The starting design was a 63-residue helical minibinder against a GNAT family acetyltransferase from Rhodospirillales. Its structures and binding effects, however plausible, were computed and never measured.

Target: MNRSAETLPRLRIEPLGPEHVTAGFDAGMPLVNAYLADALALQAVHLGRAFVAVESGDARVRGFYTLHGHRIDGWRTGAAAKLRPDAAAGAIRIAGFGVDRRYRGRGIGTLLFADALRRAKRVSSEVGVQAVVLDATDGRAEAFYRGYGFSPVGPPEVAPPGRLWLRIADVP

Starting design: MEKELEEFLEEYEKSEDDGISPRRAFLLFVLKKGLDSWDFLIEFIKKYGKDPEYKEIIEELLI

The predicted pose of the binder on its target:
């Protein structure tokens, strides 16, 4: 298969809608697949928002992420800790993130992460959000997210295993 | 776009000395410059995709 830039389709990220085809999506992990399968129902009750990578003229979902409001208790940052000791920190959680196994290796994961962080930064201009958070399920997922600059939320004894964060201040 | 590609490589070379991964360097640059991430990735591959010097960074970006 030729992976040169001349043969890559034009992809875009857009909000998940009922017109998108999610049947048969397989990121290789049932939990990740379930986030996409449930996403329209969760959106209808305001429990999250999903965004999908699609090719022009094709409604088949090739990759996706979900964003949720999130609260972090016990979070400490320099200036925030001094101004509001003990205040819970507002965050945006990426709960689902996946690229269909058939479309891996084409830059879709990079596209999705750039879109997710750009959207989180935009939200932070409207409401108080200090970080993007996510949970890595294993060491490979952790290495993947650390490659984008995510890091553990403080010492292991105060953070759930695999919980990583990226400060909004570190998003341009 | 060619100017931005050259700027990215200059910034990446500096970031590499500081231990910043190619994925992070790419993401930070695209976000800072307000570039379309897909269009920029495609143009990067078009210009450097057959250059063995950049094979590793391209493989890291093609996820």
């Amino acid at each position: 298969m030729n992976r040169s830039a001349e043969t890559l389709p034009r992809l875009r990220i857009e909000p998940l809608g009922p017109e998108h085809v999610t049947a048969g999506f397989d990121a290789g992990m049932p939990l990740v697949n379930a986030y996409l399968a449930d996403a329209l129902a969760l959106q209808a009750v305001h429990l999250g928002r999903a965004f999908v990578a699609v090719e022009s003229g094709d409604a088949r979902v090739r990759g996706f992420y979900t964003l949720h409001g999130h609260r972090i208790d016990g979070w400490r940052t320099g200036a925030a800790a001094k101004l509001r000791p003990d205040a819970a920190a507002g965050a945006i959680r990426i709960a689902g993130f996946g690229v269909d196994r058939r479309y891996r290796g084409r830059g879709i994961g990079t596209l999705l992460f750039a879109d997710a962080l750009r959207r989180a930064k935009r939200v932070s201009s409207e409401v108080g959000v200090q970080a993007v958070v996510l949970d890595a399920t294993d060491g490979r997922a952790e290495a993947f997210y650390r490659g984008y600059g995510f890091s553990p939320v403080g010492p292991p004894e105060v953070a759930p295993p695999g919980r990583l964060w990226l400060r909004i201040a570190d998003v341009p | 776009m060619e100017k931005e590609l050259e700027e990215f490589l200059e910034e990446y070379e500096k970031s590499e000395d500081d231990g910043i991964s190619p994925r992070r360097a790419f993401l930070l640059f695209v976000l800072k410059k307000g570039l379309d991430s897909w269009d920029f990735l495609i143009e990067f591959i078009k210009k450097y995709g057959k250059d063995p010097e950049y094979k590793e960074i391209i493989e890291e970006l093609l996820i």

The binder's second helix lay across the target's Thr110, Ala114, Leu117 and Tyr148. Its third helix met the target around Leu8, and its C-terminus sat beside the target's Gly107 loop.

## Mutant 1

The binder mutations were Arg23 to Asn and Leu61 to Val. Arg23 had rested against the target's Gly147 and Tyr148, and Leu61 had made a backbone hydrogen bond to target Thr110. The mutant was predicted to engage the target far less strongly than the starting design, which remained the running best. It had no reliable placement, leaving the cause unclear.

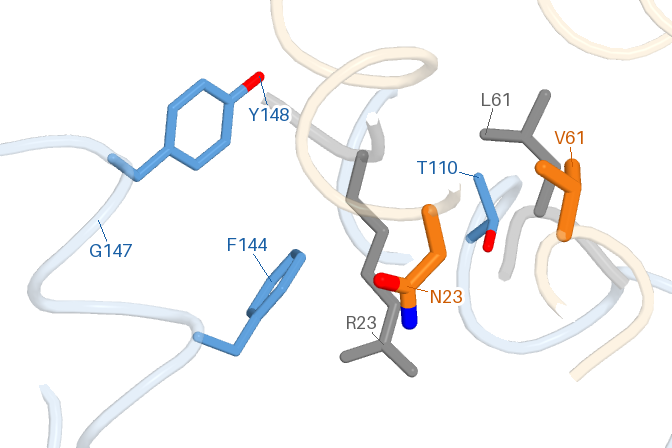
Arg23 to Asn and Leu61 to Val near target Thr110, Gly147 and Tyr148, with old side chains gray, new ones orange and target residues blue. These views use one predicted model apiece and draw its polar contacts as dashes; the description keeps to bonds found in a majority of the models.

## Mutant 2

Leu28, touching target Pro172, became Asn, and Ile42, touching target Leu8, became Val. This sequence bound more tightly in the prediction and became the running best. Both contacts survived, and Asn28 added a hydrogen bond to target Tyr148. That polar pairing may have helped, though neighboring contacts also shifted.

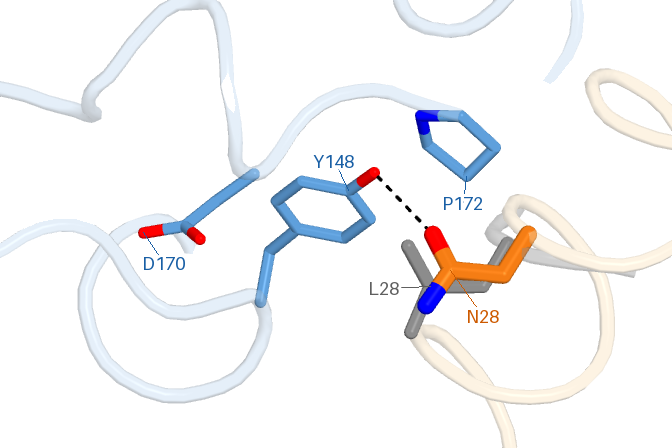
Leu28 to Asn beside target Tyr148, Asp170 and Pro172.

## Mutant 3

Leu31 went to Glu and Leu35 to Phe. Leu31 had lain against the target's Leu117, Arg118 and Pro172, while the Leu35 backbone hydrogen-bonded to that arginine. The predicted effect was to reduce binding greatly, and the pair was dropped. No dependable pose emerged. Burying a carboxylate against leucine and proline would plausibly be costly, although Phe35 may have contributed.

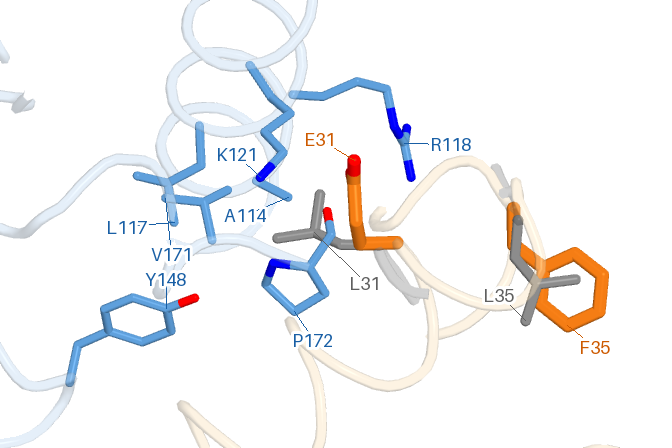
Leu31 to Glu and Leu35 to Phe, overlaid on the earlier pose near target Leu117, Arg118 and Pro172.

## Mutant 4

This mutant combined Arg23 to Leu, Leu27 to Ile and Leu61 to Tyr. On the target, Arg23 had touched Phe144, Leu27 had touched Phe113, Ala114 and Tyr148, and Leu61 had bonded to Thr110. Carrying these, the design was predicted to be a weaker binder and was set aside. Tyr61 kept the backbone bond, Leu23 added target Thr110, and Ile27 traded target Phe113 for Thr110. Isoleucine's earlier branching may have fitted less well, but no mutation was isolated.

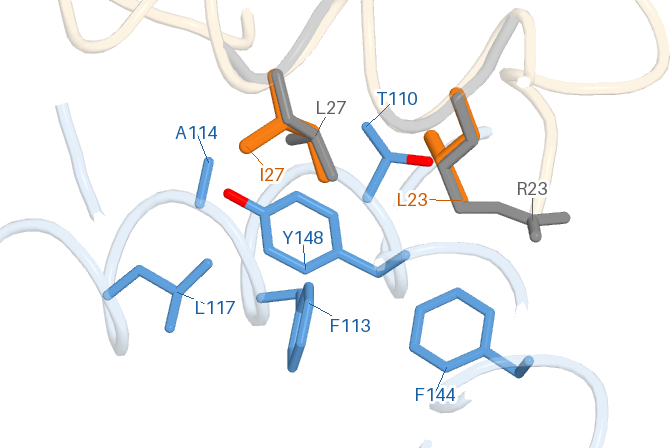
Leu27 to Ile and Arg23 to Leu among target Thr110, Phe113, Phe144 and Tyr148.

## Mutant 5

Trp38 went to Arg and Ile45 to Leu. Trp38 had spread over the target's Leu8, Pro9, Leu11, Arg106, Gly107 and Leu111, hydrogen-bonding to the Pro9 backbone. Ile45 had touched target Ala5. All told, the mutant was computed to bind far more strongly and became the running best.

Arg38 kept the Pro9 bond and added another to the target's Leu11 backbone, while Leu45 only grazed the surface. Binder Leu41 gained target Leu8 and Leu111, and binder Ser37 bonded to target Arg118. Arginine's flexible chain and hydrogen-bond donors probably suited these backbone carbonyls, perhaps letting the helix settle closer.

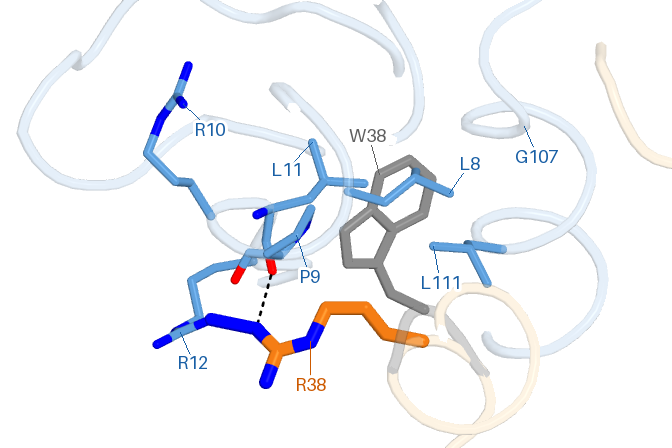
Trp38 to Arg beside target Leu8, Pro9, Leu11 and Leu111.

## Mutant 6

Leu27, against the target's Phe113, Ala114 and Tyr148, became Glu. Val42, against target Leu8 and Pro9, became Ala. As a result, predicted affinity fell steeply, and neither was kept. The binder could not be placed with confidence. Charge in one hydrophobic patch and lost bulk in another were both plausible causes.

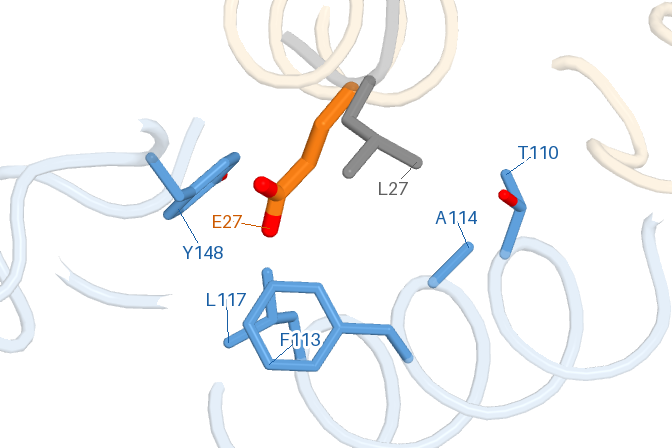
Leu27 to Glu, overlaid on the earlier pose near target Phe113, Ala114 and Tyr148.

## Mutant 7

Leu35 went to Arg and Leu62 to Trp. The former had bonded through its backbone to target Arg118, and the latter had touched target Gly105 and Arg106. The modelled mutant engaged the target far less strongly than the running best and was discarded. Trp62 additionally reached target Ser4, but the backbone bonds from binder residues 30 and 35 to Arg118 disappeared. Repulsion between the arginines may have been responsible.

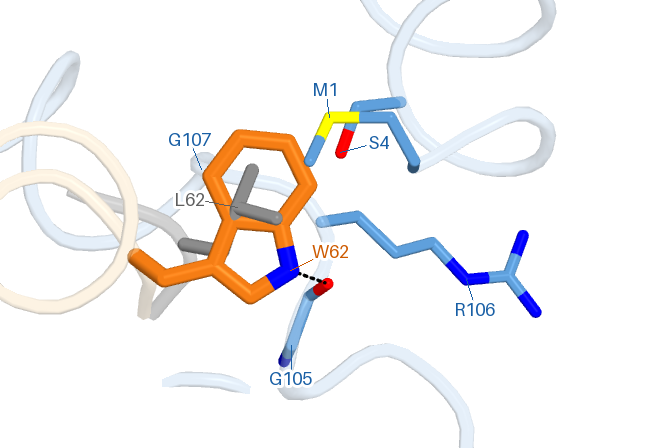
Leu62 to Trp near target Ser4, Gly105 and Arg106.

## Mutant 8

Arg24 went to Lys and Leu31 to Tyr. Arg24 had lain against target Tyr148 and bonded to its backbone, and Leu31 had covered the target's Leu117, Arg118 and Pro172. This sequence was predicted to bind more loosely and was not retained. Lys24 made only a backbone bond to target Gly147, and Tyr31 lost Leu117. Backbone bonds to Arg118 vanished, though the binder's C-terminus gained others. Tyrosine's hydroxyl may have suited this largely nonpolar site poorly.

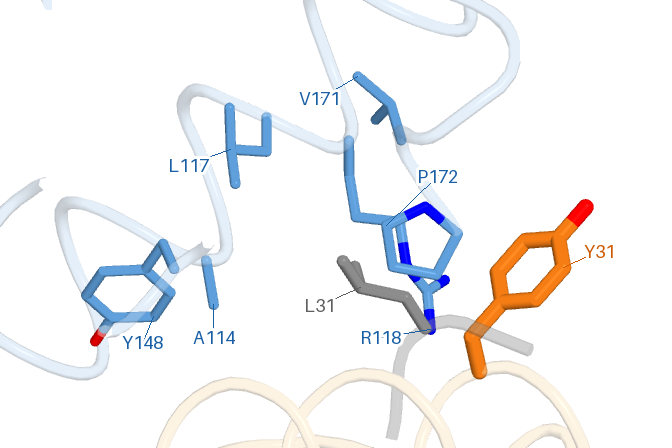
Leu31 to Tyr near target Leu117, Arg118 and Pro172.

## Mutant 9

The mutations were Leu27 to Gln, at the target's Phe113, Ala114 and Tyr148, and Leu61 to Met, at the backbone bond to target Thr110. Their computed effect was a large reduction in binding, so the running best stood. No trustworthy pose was found. Alongside mutant 6, this suggested that position 27 disliked even uncharged polar groups, though Met61 could have shared the blame.

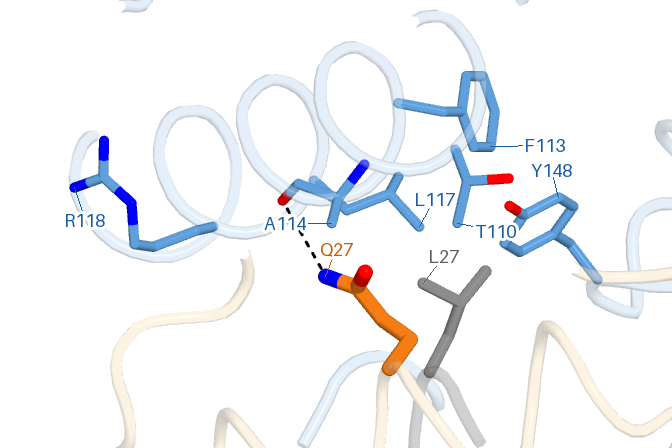
Leu27 to Gln among target Phe113, Ala114, Leu117 and Tyr148.

## Mutant 10

Ser15 went to Ala, Leu31 to Phe and Ser37 to Pro. Ser15 had no lasting target contact, Leu31 had met the target's Leu117, Arg118 and Pro172, and Ser37 had bonded to that arginine. Carrying these, the design was predicted to be a stronger binder and became the running best.

Phe31 kept leucine's partners and added target Ala114, while Pro37 exchanged the hydrogen bond for packing against Ala114 and Arg118. Ala15 stayed clear. A ring without a hydroxyl may have filled the site better, and proline may have steadied the start of the third helix.

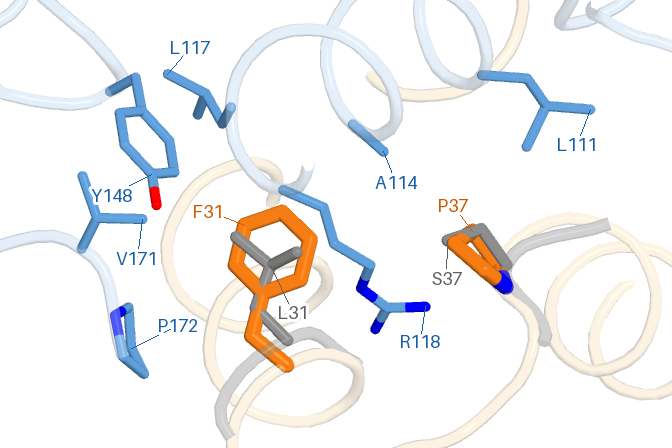
Leu31 to Phe and Ser37 to Pro around target Ala114, Leu117, Arg118 and Pro172.

## Mutant 11

Leu27, touching target Phe113 and Tyr148, became Phe. Pro37, touching target Ala114 and Arg118, became Arg. All told, the mutant was predicted to bind far more weakly and was dropped. Its position on the target was uncertain. Phe27 may have been too large, or Arg37 repelled by Arg118.

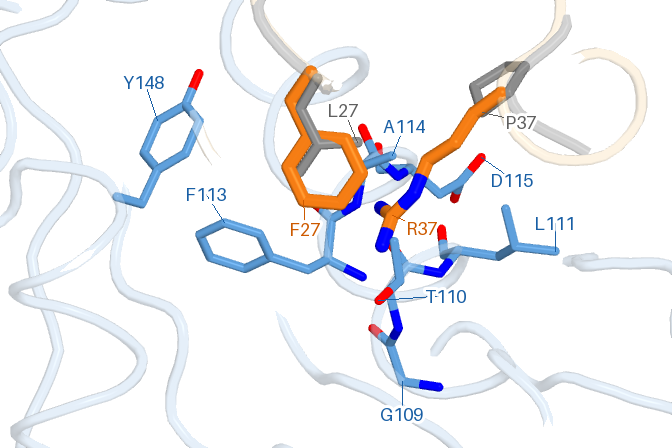
Leu27 to Phe and Pro37 to Arg, overlaid on the earlier pose near target Phe113, Ala114 and Tyr148.

## Mutant 12

Asp18 went to Lys and Ile63 to Asn. Asp18 had no persistent target contact. Ile63 had touched the target's Gly109, Thr110 and Phe144, with a backbone bond to Gly105. As a result, computed affinity increased, making this the running best. Lys18 remained out of contact, and Asn63 only brushed the target. Binder Arg24 gained bonds to the target's Gly147 and Asp170 backbones, but binder Asn28 lost its Tyr148 bond. The contacts did not clearly explain the gain.

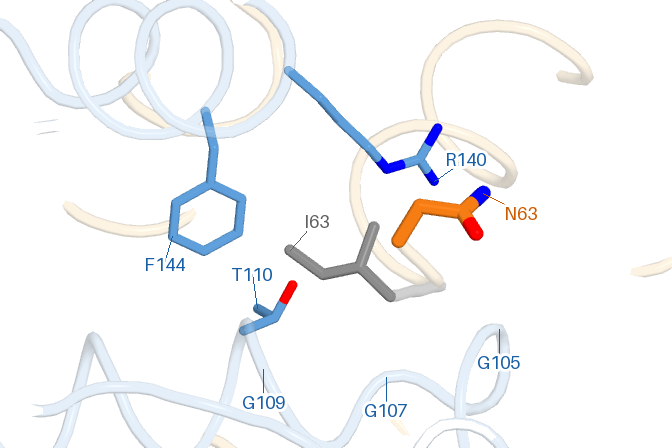
Ile63 to Asn near target Gly105, Arg140 and Phe144.

## Mutant 13

This mutant combined Phe31 to Tyr, Arg38 to Leu and Val42 to Phe. On the target, Phe31 had covered Ala114, Leu117, Arg118 and Pro172, Arg38 had bonded to the Pro9 and Leu11 backbones, and Val42 had touched Leu8 and Pro9. The mutant was expected to engage the target far less strongly and was discarded. No convincing pose resulted. Leucine's side chain cannot donate hydrogen bonds, but the added hydroxyl or the bulk at 42 could also have hurt.

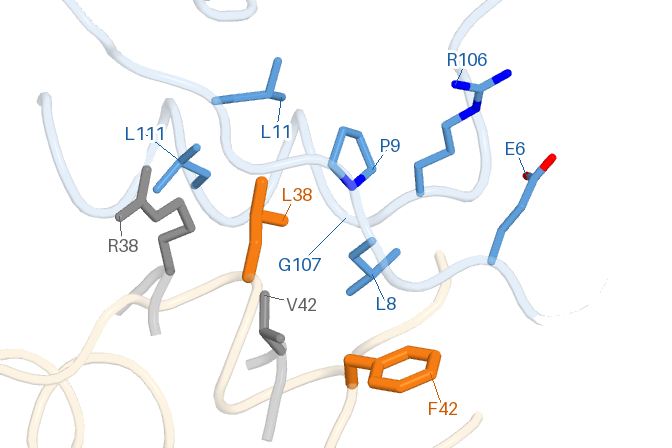
Arg38 to Leu and Val42 to Phe near target Leu8, Pro9 and Leu11.

## Mutant 14

Lys50 went to Glu and Tyr54 to Gln, in a loop without steady target contacts. This sequence bound with about the same predicted tightness, and the running best stayed. Glu50 skimmed target Met1 and Gln54 remained clear, so the loop probably contributed little.

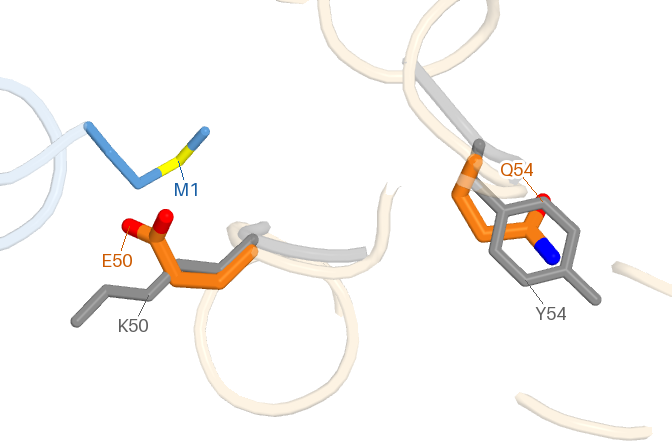
Lys50 to Glu and Tyr54 to Gln, with target Met1.

## Mutant 15

Pro37, against target Ala114 and Arg118, reverted to Ser. Arg38, bonded to the target's Pro9 and Leu11 backbones, reverted to Trp. The predicted effect was to reduce binding sharply, and neither was kept. Ser37 made only glancing contact, Trp38 lacked the Leu11 bond, and binder Leu41 lost target Leu8 and Leu111. The bulky indole may have held the helix away.

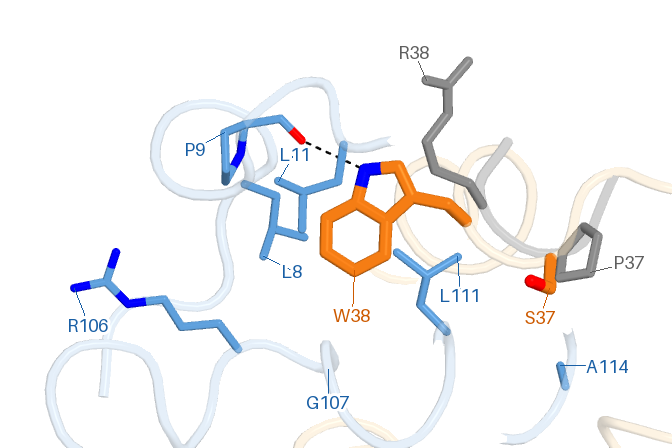
Arg38 to Trp and Pro37 to Ser near target Pro9, Leu11, Leu111 and Ala114.

## Mutant 16

Phe31, in the target's Ala114 and Leu117 patch, reverted to Leu, and Arg38, bonded to target Pro9 and Leu11, reverted to Trp. Carrying these, the design was predicted to be a far weaker binder and was set aside. Leu31 missed Ala114, and Trp38 again lacked the Leu11 bond. Together, mutants 5, 15 and 16 pointed to arginine at 38, although it was never changed alone.

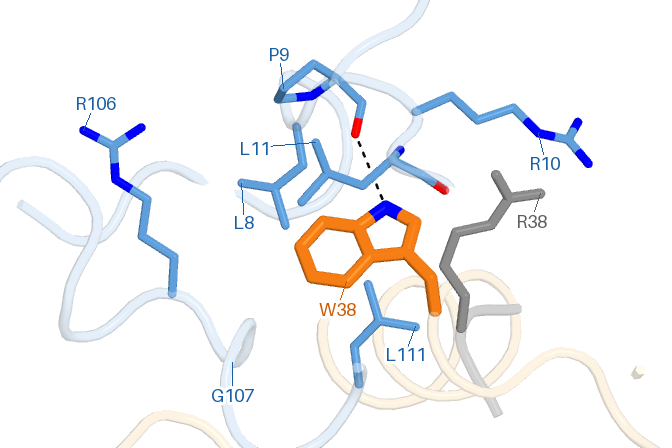
Arg38 to Trp beside target Leu8, Pro9, Leu11 and Leu111.

## The final design

Mutant 12 was the overall best, with a confidently modelled interface and far stronger predicted binding than the start. It carried Ala15, Lys18, Asn28, Phe31, Pro37, Arg38, Val42, Leu45 and Asn63.

Final design: MEKELEEFLEEYEKAEDKGISPRRAFLNFVFKKGLDPRDFLVEFLKKYGKDPEYKEIIEELLN

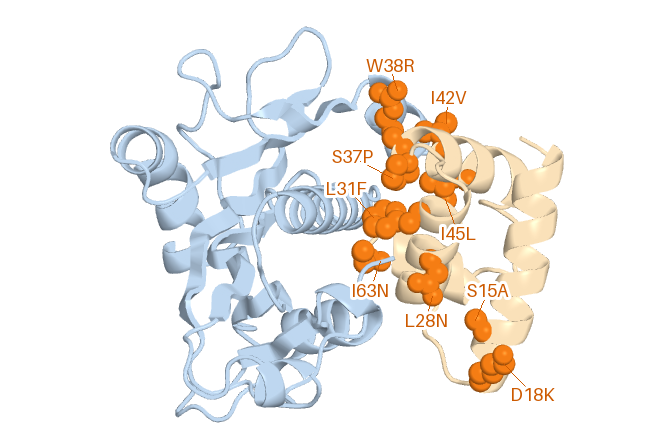
The whole final complex, with the target pale blue, the binder pale orange and side chains that differ from the start as orange spheres.

The predictions favored nonpolar binder side chains over the target's Ala114, Leu117, Tyr148 and Pro172: leucine at 27 and phenylalanine at 31, with proline nearby at 37. Binder Leu41 and Val42 covered target Leu8. At binder position 38 they favored a long hydrogen-bond donor reaching the target's Pro9 and Leu11 backbones, even with the positive target Arg12 close by. Binder Arg23 and Arg24 held the edge around target Tyr148, while the backbones of binder Leu35, Leu61 and Leu62 bonded to target Arg118, Thr110 and the Gly107 loop, respectively.

Since mutations always came in groups, the warnings remained inferences. The predictions favored avoiding polar or larger side chains at binder position 27, glutamate or tyrosine at 31, tryptophan or leucine at 38, and positive charge at 35 or 37 beside the target's Arg118.